# Designing an antibody against AcaC, change by change

The target is the bacterial protein AcaC: MIIIQDYINALKKGKIFGSKCNKCGSVTIPPHPVCPDCGNFEMDLFEIKSEGEVKSFTIIYIPPEQFKEESPYIVAIVSLNDGGGSILGRLLEVDPNNPENIKIGMKVKFEPLLKNDKIVVAFRPV

The starting antibody Fv, with heavy (HC) and light (LC) chains each numbered sequentially: VH: EVKLLESGPGLVQPSQTLSLTCTVSGFSVSVSGVSWVRQPPGKGLEWIAAILRNGSKEYNSALKSRLSINRDTSKSQVFLKMNSLQTEDTAIYFCTRAYEEYYIEYWGPGTMVTVSS VL: DIQMTQSPPSLSASLGDKVTITCQASQDISLNLAWYQQKPGKAPRQLIRYAEMEELGTPSRFSGSGSGRDFSFSISNVASEDIASYYCLQYSRLYTFGAGTKLEIK

Backbone model:
């Protein structure tokens, strides 16, 4: 049984888990009990490589209230290595005021933000 | 590769002003702040000052009246000044970088400062 | 300001022992606690962050636990290379180090 709390607890330990469909091989992050591509419900939980590449990004200037003090910041879609699928996360250690320094394809590594009981999926350049 | 390197005078006299420079490479000081941590010989670590990525400055409250931190982003340098030196300010001074202003993850090798007549 | 009370100030252990170091914060810091090892003449090295999350390359015999105000760091099977000083660091509000614990092998 895959539940969202197991995914959250793994993130707190620096690990990303996904689910892989036994029938079609589709990978889902976060893990789901049902394959979104083929409807199969035999899904295997597995640990995904923490490294990946930026596929797209946007800069958040007007954030939700809980992140008000952190703006501007960068949100990116990251393609995780070795067929791990894509995940949305914060891109850290790049200046959002100099967006020309953000390169599609730049290599990144997962590093969570765990402050004040909040967990944010985040990535930093490698 | 992230690196931090301290430079300073080595030996200074009481009542003088200490000037330290941290030269960084592998990141911009505008995307990651820098802190100073000192360690008197045989004693523990003491955080003393930071300049945050947005340029805000924070000081150890016990030392605040004697400290000034500044940066020059174009030179990749952070500067620490400490006025009115006393012998108890003798310490190794480290410059450091924290992950997102959380835990400290990178340390320079430190520079020894001796305050002696 | 947040104070950190680290104990003991020193430990003497035999090889293979288990030792435990504690840090207590003056207020709730959630999981914002890291542990550092410092060998003589060197800069500190981070071993643990977020109270229990080990850095890559940290030997598995090192572990951390705790949340809120009370935190522990343990070394199982103490080895000669573990001779060092150990410090906790709170990073919930600015930075405060514990006073340190010197580990020696008898």
């Amino acid at each position: 049984m895959i539940i969202i709390q197991d995914y959250i607890n793994a993130l707190k330990k620096g690990k990303i888990f996904g689910s892989k469909c036994n029938k079609c091989g589709s990978v889902t992050i976060p893990p789901h009990p049902v394959c979104p591509d083929c409807g199969n419900f035999e899904m295997d939980l597995f640990e995904i490589k923490s490294e990946g590449e930026v596929k797209s990004f946007t800069i958040i200037y007007i954030p939700p209230e809980q992140f008000k003090e952190e703006s501007p910041y960068i949100v990116a879609i990251v393609s995780l290595n070795d067929g791990g699928g894509s995940i949305l996360g914060r891109l850290l250690e790049v200046d959002p005021n100099n967006p020309e320094n953000i390169k599609i394809g730049m290599k990144v590594k997962f590093e969570p933000l765990l402050k004040n009981d909040k967990i944010v999926v985040a990535f930093r350049p490698v | 590769e992230v690196k931090l390197l301290e430079s300073g005078p080595g030996l200074v006299q009481p009542s003088q002003t200490l000037s330290l420079t941290c030269t960084v490479s592998g990141f911009s000081v505008s995307v990651s702040g820098v802190s100073w941590v000192r360690q008197p010989p045989g004693k523990g670590l003491e955080w003393i000052a930071a300049i945050l990525r947005n340029g805000s400055k924070e000081y150890n409250s016990a030392l605040k009246s004697r400290l000034s931190i500044n940066r020059d982003t174009s030179k990749s340098q952070v500067f620490l000044k400490m006025n009115s030196l006393q012998t108890e300010d003798t310490a190794i001074y480290f410059c450091t970088r924290a992950y997102e202003e959380y835990y400290i993850e990178y340390w320079g090798p430190g520079t020894m400062v001796t305050v002696s007549s | 300001d947040i104070q950190m009370t680290q104990s003991p100030p020193s430990l003497s252990a035999s090889l293979g022992d288990k030792v435990t170091i504690t840090c207590q914060a003056s207020q709730d810091i959630s999981l914002n606690l890291a542990w550092y090892q410092q060998k003589p003449g060197k800069a500190p090295r981070q071993l643990i962050r977020y109270a229990e999350m080990e850095e890559l390359g940290t030997p598995s015999r090192f572990s951390g636990s705790g949340s809120g105000r009370d935190f522990s760091f343990s070394i199982s099977n103490v080895a000669s290379e573990d001779i060092a000083s150990y410090y906790c660091l709170q990073y919930s509000r600015l930075y405060t180090f514990g006073a340190g614990t010197k580990l020696e092998i008898k």

All structures and binding effects here were predicted on a computer, and none was measured.

## HC Y99->N and HC Y106->W

Carrying HC Y99->N and HC Y106->W, the antibody was predicted to attach far less firmly than the starting design, the first baseline. HC Y99, in CDR-H3, had rested against target L92, E111, L113 and R124 and hydrogen-bonded to the E111 backbone, whereas HC Y106 had no steady contact.

The mutant yielded no reliable bound structure. A small, polar asparagine probably could not cover the same surface, though the tryptophan may share the blame. Both changes were dropped.

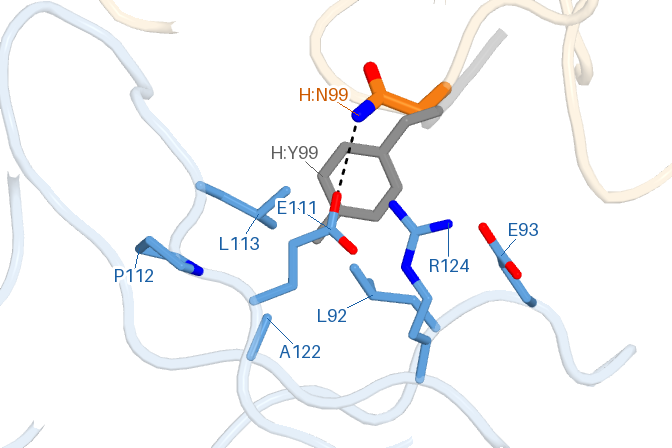
HC Y99->N near target L92, E111, L113 and R124, with the old side chain in gray, the new one in orange and target residues in blue. In every panel, a dashed line is a polar contact in that particular model; only those that persist from model to model count as bonds in the text.

## LC Y50->F

In this antibody, LC Y50->F sharply reduced predicted binding. The CDR-L2 tyrosine had packed against target L114 and hydrogen-bonded to the backbone of P112 and L114. Phenylalanine keeps the ring but lacks the hydroxyl, and with it the complex could not be placed with confidence. That suggested the hydroxyl anchored the antibody to this stretch of backbone, and the tyrosine stayed.

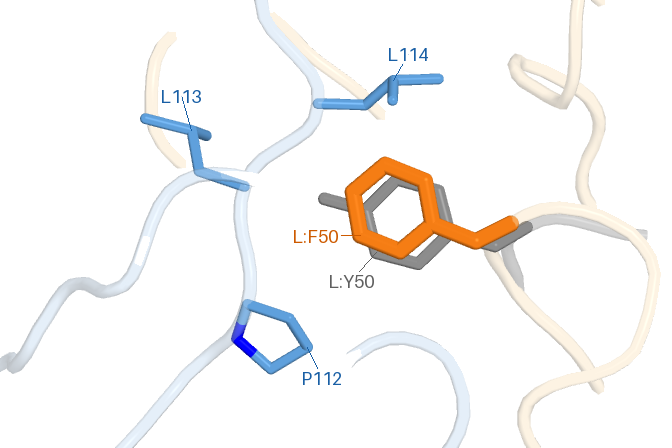
LC Y50->F beside target P112, L113 and L114.

## HC Y99->F and LC S30->W

The pair HC Y99->F and LC S30->W came out as affinity-enhancing in the prediction. HC F99 lost the hydrogen bond to the target's E111 backbone and the L113 contact, but still lay against L92, E111 and R124. In CDR-L1, LC S30 had hydrogen-bonded to target D117, while the much larger tryptophan packed against both D117 and L114.

The extra buried surface may have outweighed the lost hydrogen bonds, although neither change was tested alone. This mutant became the baseline.

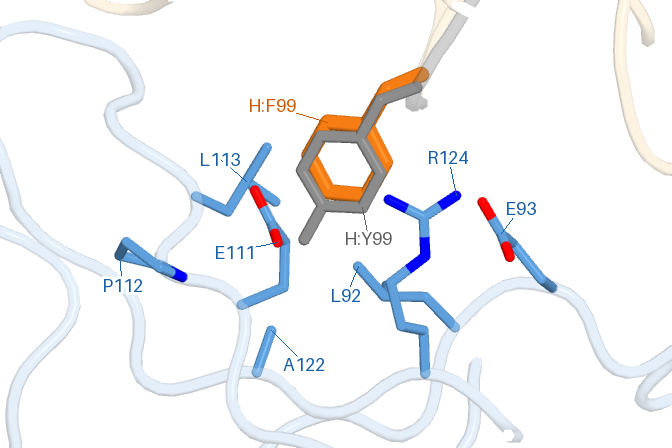
HC Y99->F among target L92, E111, L113 and R124.

## HC S32->L

With HC S32->L, the antibody was expected to hold on about as firmly as the baseline. The CDR-H1 serine had no stable contact, and leucine reached target E93. A nonpolar touch on a charged residue may simply have been worth little, and the change was not kept.

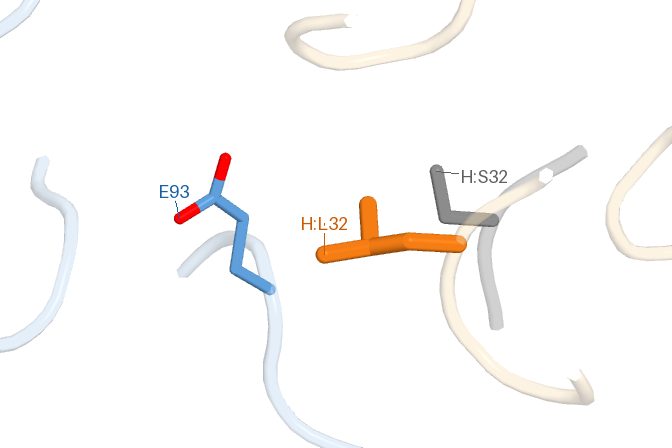
HC S32->L next to target E93.

## HC N54->K

HC N54->K left predicted binding essentially unchanged. Neither asparagine nor lysine at this CDR-H2 position engaged the target consistently, so the added positive charge apparently had no partner in this model. The baseline stood.

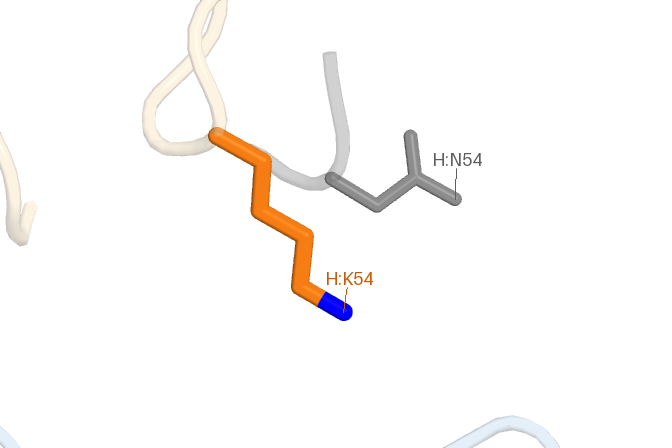
HC N54->K, with no target residue close enough to be drawn.

## HC E105->G and HC Y106->H

Together, HC E105->G and HC Y106->H were predicted to be strongly affinity-reducing. HC E105, in CDR-H3, had formed a salt bridge with target R124, despite sitting near the like-charged E93. HC Y106 only grazed R124.

No dependable complex emerged. Glycine removes the charge and loosens the backbone, either of which could have mattered. However, both mutants that altered HC Y106 fared badly, so that position could not be ruled out. Neither change was carried forward.

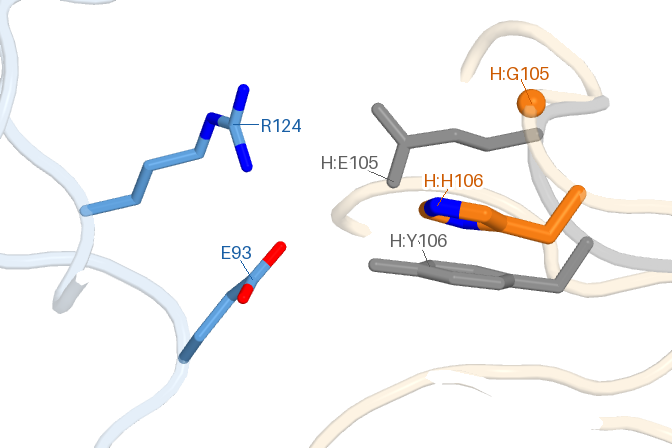
HC E105->G and HC Y106->H near target E93 and R124.

## LC Y50->F on the HC F99, LC W30 baseline

Carrying LC Y50->F, this baseline was predicted to grip the target far more weakly. The tyrosine had still been bonding to the backbone of target P112 and L114, and without its hydroxyl the binding mode again became uncertain. LC W30, which also touched L114, evidently could not compensate. The tyrosine was retained.

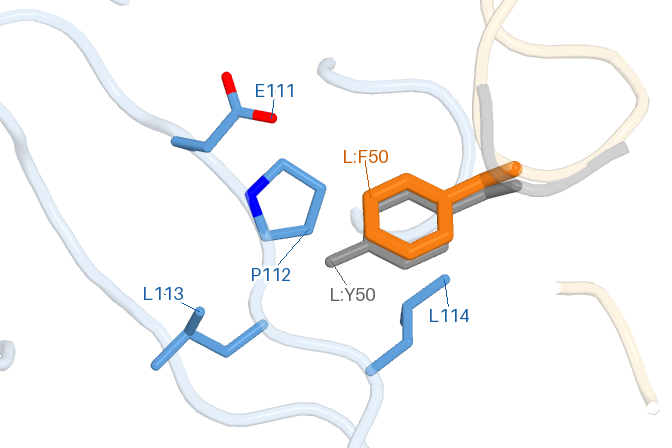
LC Y50->F alongside target E111, P112, L113 and L114.

## HC Y103->V

In this design, HC Y103->V made little difference to computed binding. The CDR-H3 tyrosine had hydrogen-bonded to target E111, and valine made no lasting contact. Elsewhere, HC Y102 slipped off target L113, and LC R49 came close to the similarly charged R124.

The lost bond seemed dispensable, perhaps because E111 still had a salt bridge to LC R49. With nothing gained, the baseline was kept.

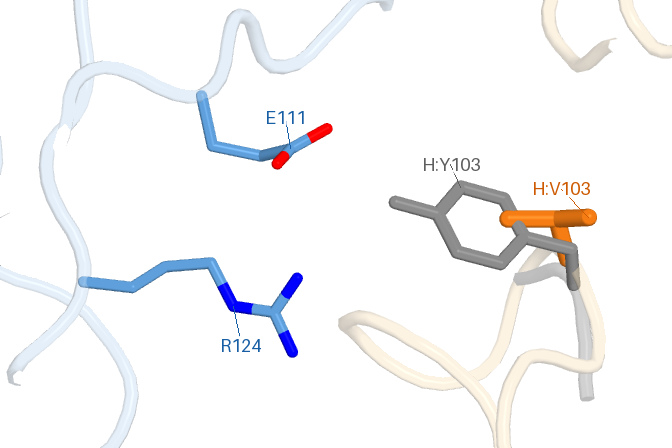
HC Y103->V near target E111 and R124.

## HC Y102->P

The prediction marked HC Y102->P as severely affinity-reducing. This CDR-H3 tyrosine had lain across target L113, L114 and K115, and the mutant had no convincing bound arrangement. Proline removes the broad aromatic face and restricts the backbone, so it may have cost both packing and loop shape. It was discarded.

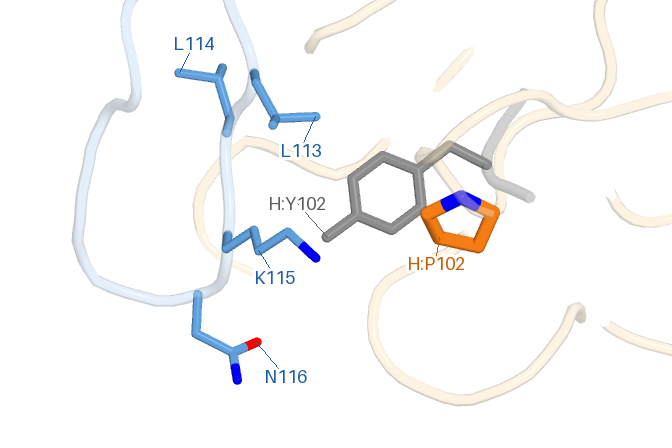
HC Y102->P beside target L113, L114, K115 and N116.

## LC R49->H and LC Y50->G

With LC R49->H and LC Y50->G, the antibody was predicted to attach less firmly. The framework arginine's salt bridge to target E111 became a hydrogen bond from histidine, and glycine lost the tyrosine's hold on P112 and L114. HC F99 picked up target E93 and HC Y102 bonded to the K115 backbone, but these gains apparently fell short.

Both changes were dropped. The contacts did not explain why removing the whole tyrosine here cost less than removing only its hydroxyl.

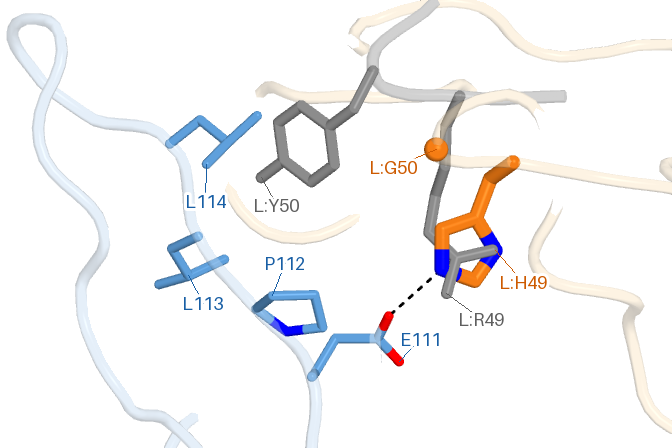
LC R49->H and LC Y50->G facing target E111, P112, L113 and L114.

## LC E55->S

LC E55->S boosted predicted binding. Neither residue at this CDR-L2 position made steady contact with the target, but LC Y50, in the same loop, now packed against target P112. The effect was presumably indirect: a smaller, uncharged side chain may have let the loop settle closer. The mutant became the new baseline.

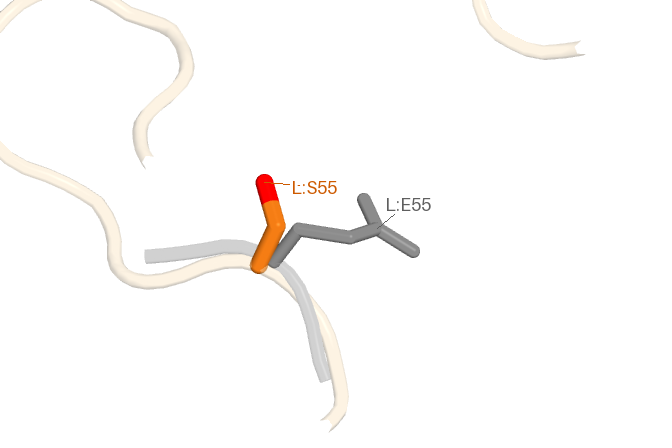
LC E55->S, with no target residue within drawing range.

## HC N54->K on the LC S55 baseline

On this background, HC N54->K was computed to be affinity-enhancing. Where asparagine had found no partner, lysine now hydrogen-bonded to the backbone of target S71. Its length and positive charge plausibly suited a site beside the acidic E69 and E70.

The same change had earlier been neutral, so its value seemed to depend on whether it reached the target. Why it did so only now was unclear. It joined the baseline.

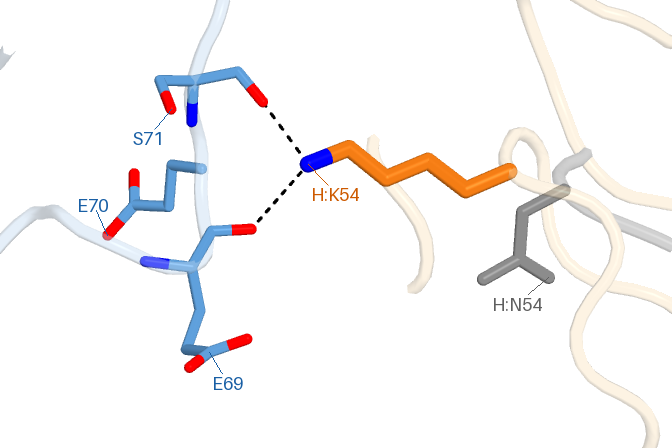
HC N54->K near target E69, E70 and S71.

## HC F99->L

Carrying HC F99->L, the antibody was expected to bind much less firmly. Phenylalanine had been touching target L92, E111, L113 and R124, and leucine gave no trustworthy complex. Since tyrosine and phenylalanine both sat here comfortably, the site probably needed a broad, flat ring, with hydrophobicity alone being insufficient. HC F99 stayed.

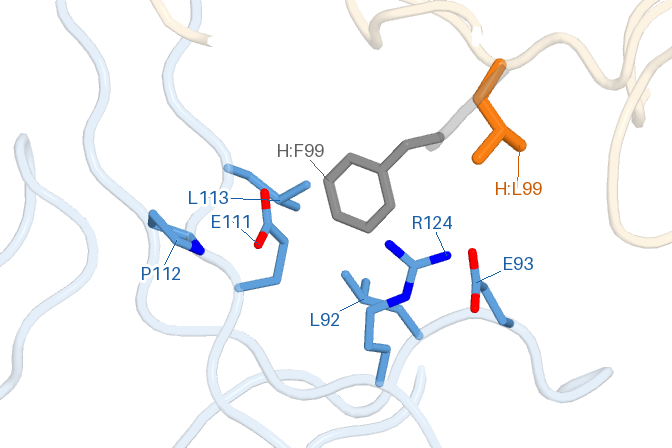
HC F99->L laid onto the earlier design's pose, among target L92, E111, L113 and R124.

## HC E100->K and LC R49->H

In combination, HC E100->K and LC R49->H greatly reduced predicted binding. HC E100, in CDR-H3, had packed against target L92 and L113, and LC R49 had paired with E111. The mutant could not be positioned reliably on the target.

Reversing the charge near target K115 may have introduced repulsion, while histidine, mostly neutral, would weaken the pairing with E111. The two effects could not be separated, and both changes were left behind.

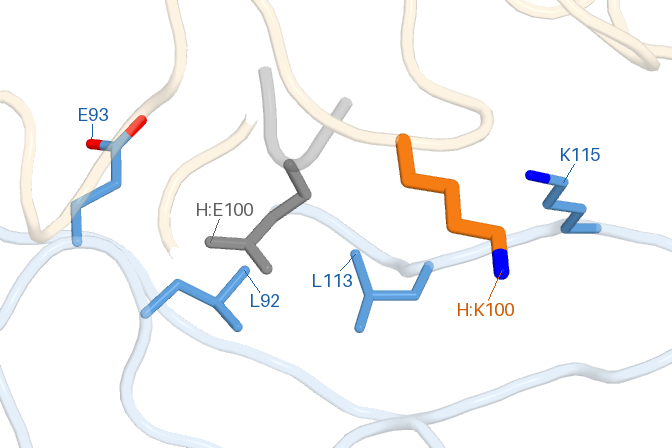
HC E100->K laid onto the earlier design's pose, near target L92, E93, L113 and K115.

## HC S32->L and LC E52->Q

HC S32->L with LC E52->Q was predicted to enhance affinity. Leucine again reached target E93, which serine had not, while HC V31 lost that contact. HC F99 also gained packing on E93, and HC E100 hydrogen-bonded to its backbone, at the price of bringing two negative charges close. In CDR-L2, LC E52 had brushed target K13, and glutamine brushed both K12 and K13.

A closer fit around E93 may explain the gain. However, leucine alone had been neutral on an earlier baseline and glutamine was never tried alone, so neither could take the credit. Both were kept.

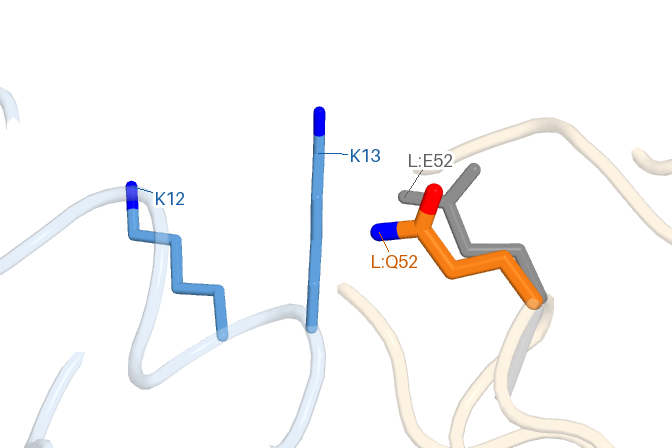
LC E52->Q beside target K12 and K13.

## The best design and what AcaC wants

That last mutant was the best overall, with a confidently modelled interface and far better predicted binding than the start. It combined HC S32->L, N54->K and Y99->F with LC S30->W, E52->Q and E55->S.

Its sequence: VH: EVKLLESGPGLVQPSQTLSLTCTVSGFSVSVLGVSWVRQPPGKGLEWIAAILRKGSKEYNSALKSRLSINRDTSKSQVFLKMNSLQTEDTAIYFCTRAFEEYYIEYWGPGTMVTVSS VL: DIQMTQSPPSLSASLGDKVTITCQASQDIWLNLAWYQQKPGKAPRQLIRYAQMESLGTPSRFSGSGSGRDFSFSISNVASEDIASYYCLQYSRLYTFGAGTKLEIK

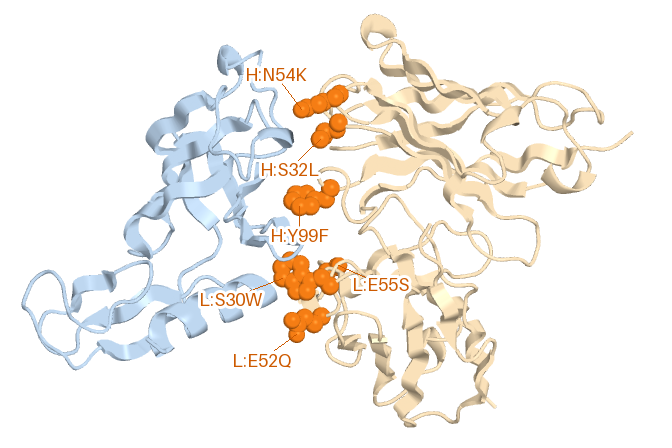
The whole final complex, with the target in pale blue, the antibody in pale orange and side chains that differ from the start as orange spheres.

The predictions favored an interface centered on target E111 through K115, flanked by L92, E93 and R124. Three aromatic residues appeared to carry it: a ring at HC 99 over L92 and L113, tyrosine at HC 102 along L113 and K115, and tyrosine at LC 50 with its hydroxyl on the P112 and L114 backbone. They also favored keeping HC E100 and the salt bridges from LC R49 to target E111 and HC E105 to target R124, though these were only changed in pairs. HC R97 paired with target E93 but went untested.

At the edges, the better-ranked designs had a bulky tryptophan at LC 30, a lysine at HC 54 reaching the target's E69 and S71 backbone, a small neutral residue at LC 55, and HC L32 together with LC Q52. HC 103 tolerated losing its hydrogen bond. The predictions argued against a non-aromatic residue at HC 99, proline at HC 102, disturbing the charged positions, and any loss of the LC Y50 hydroxyl.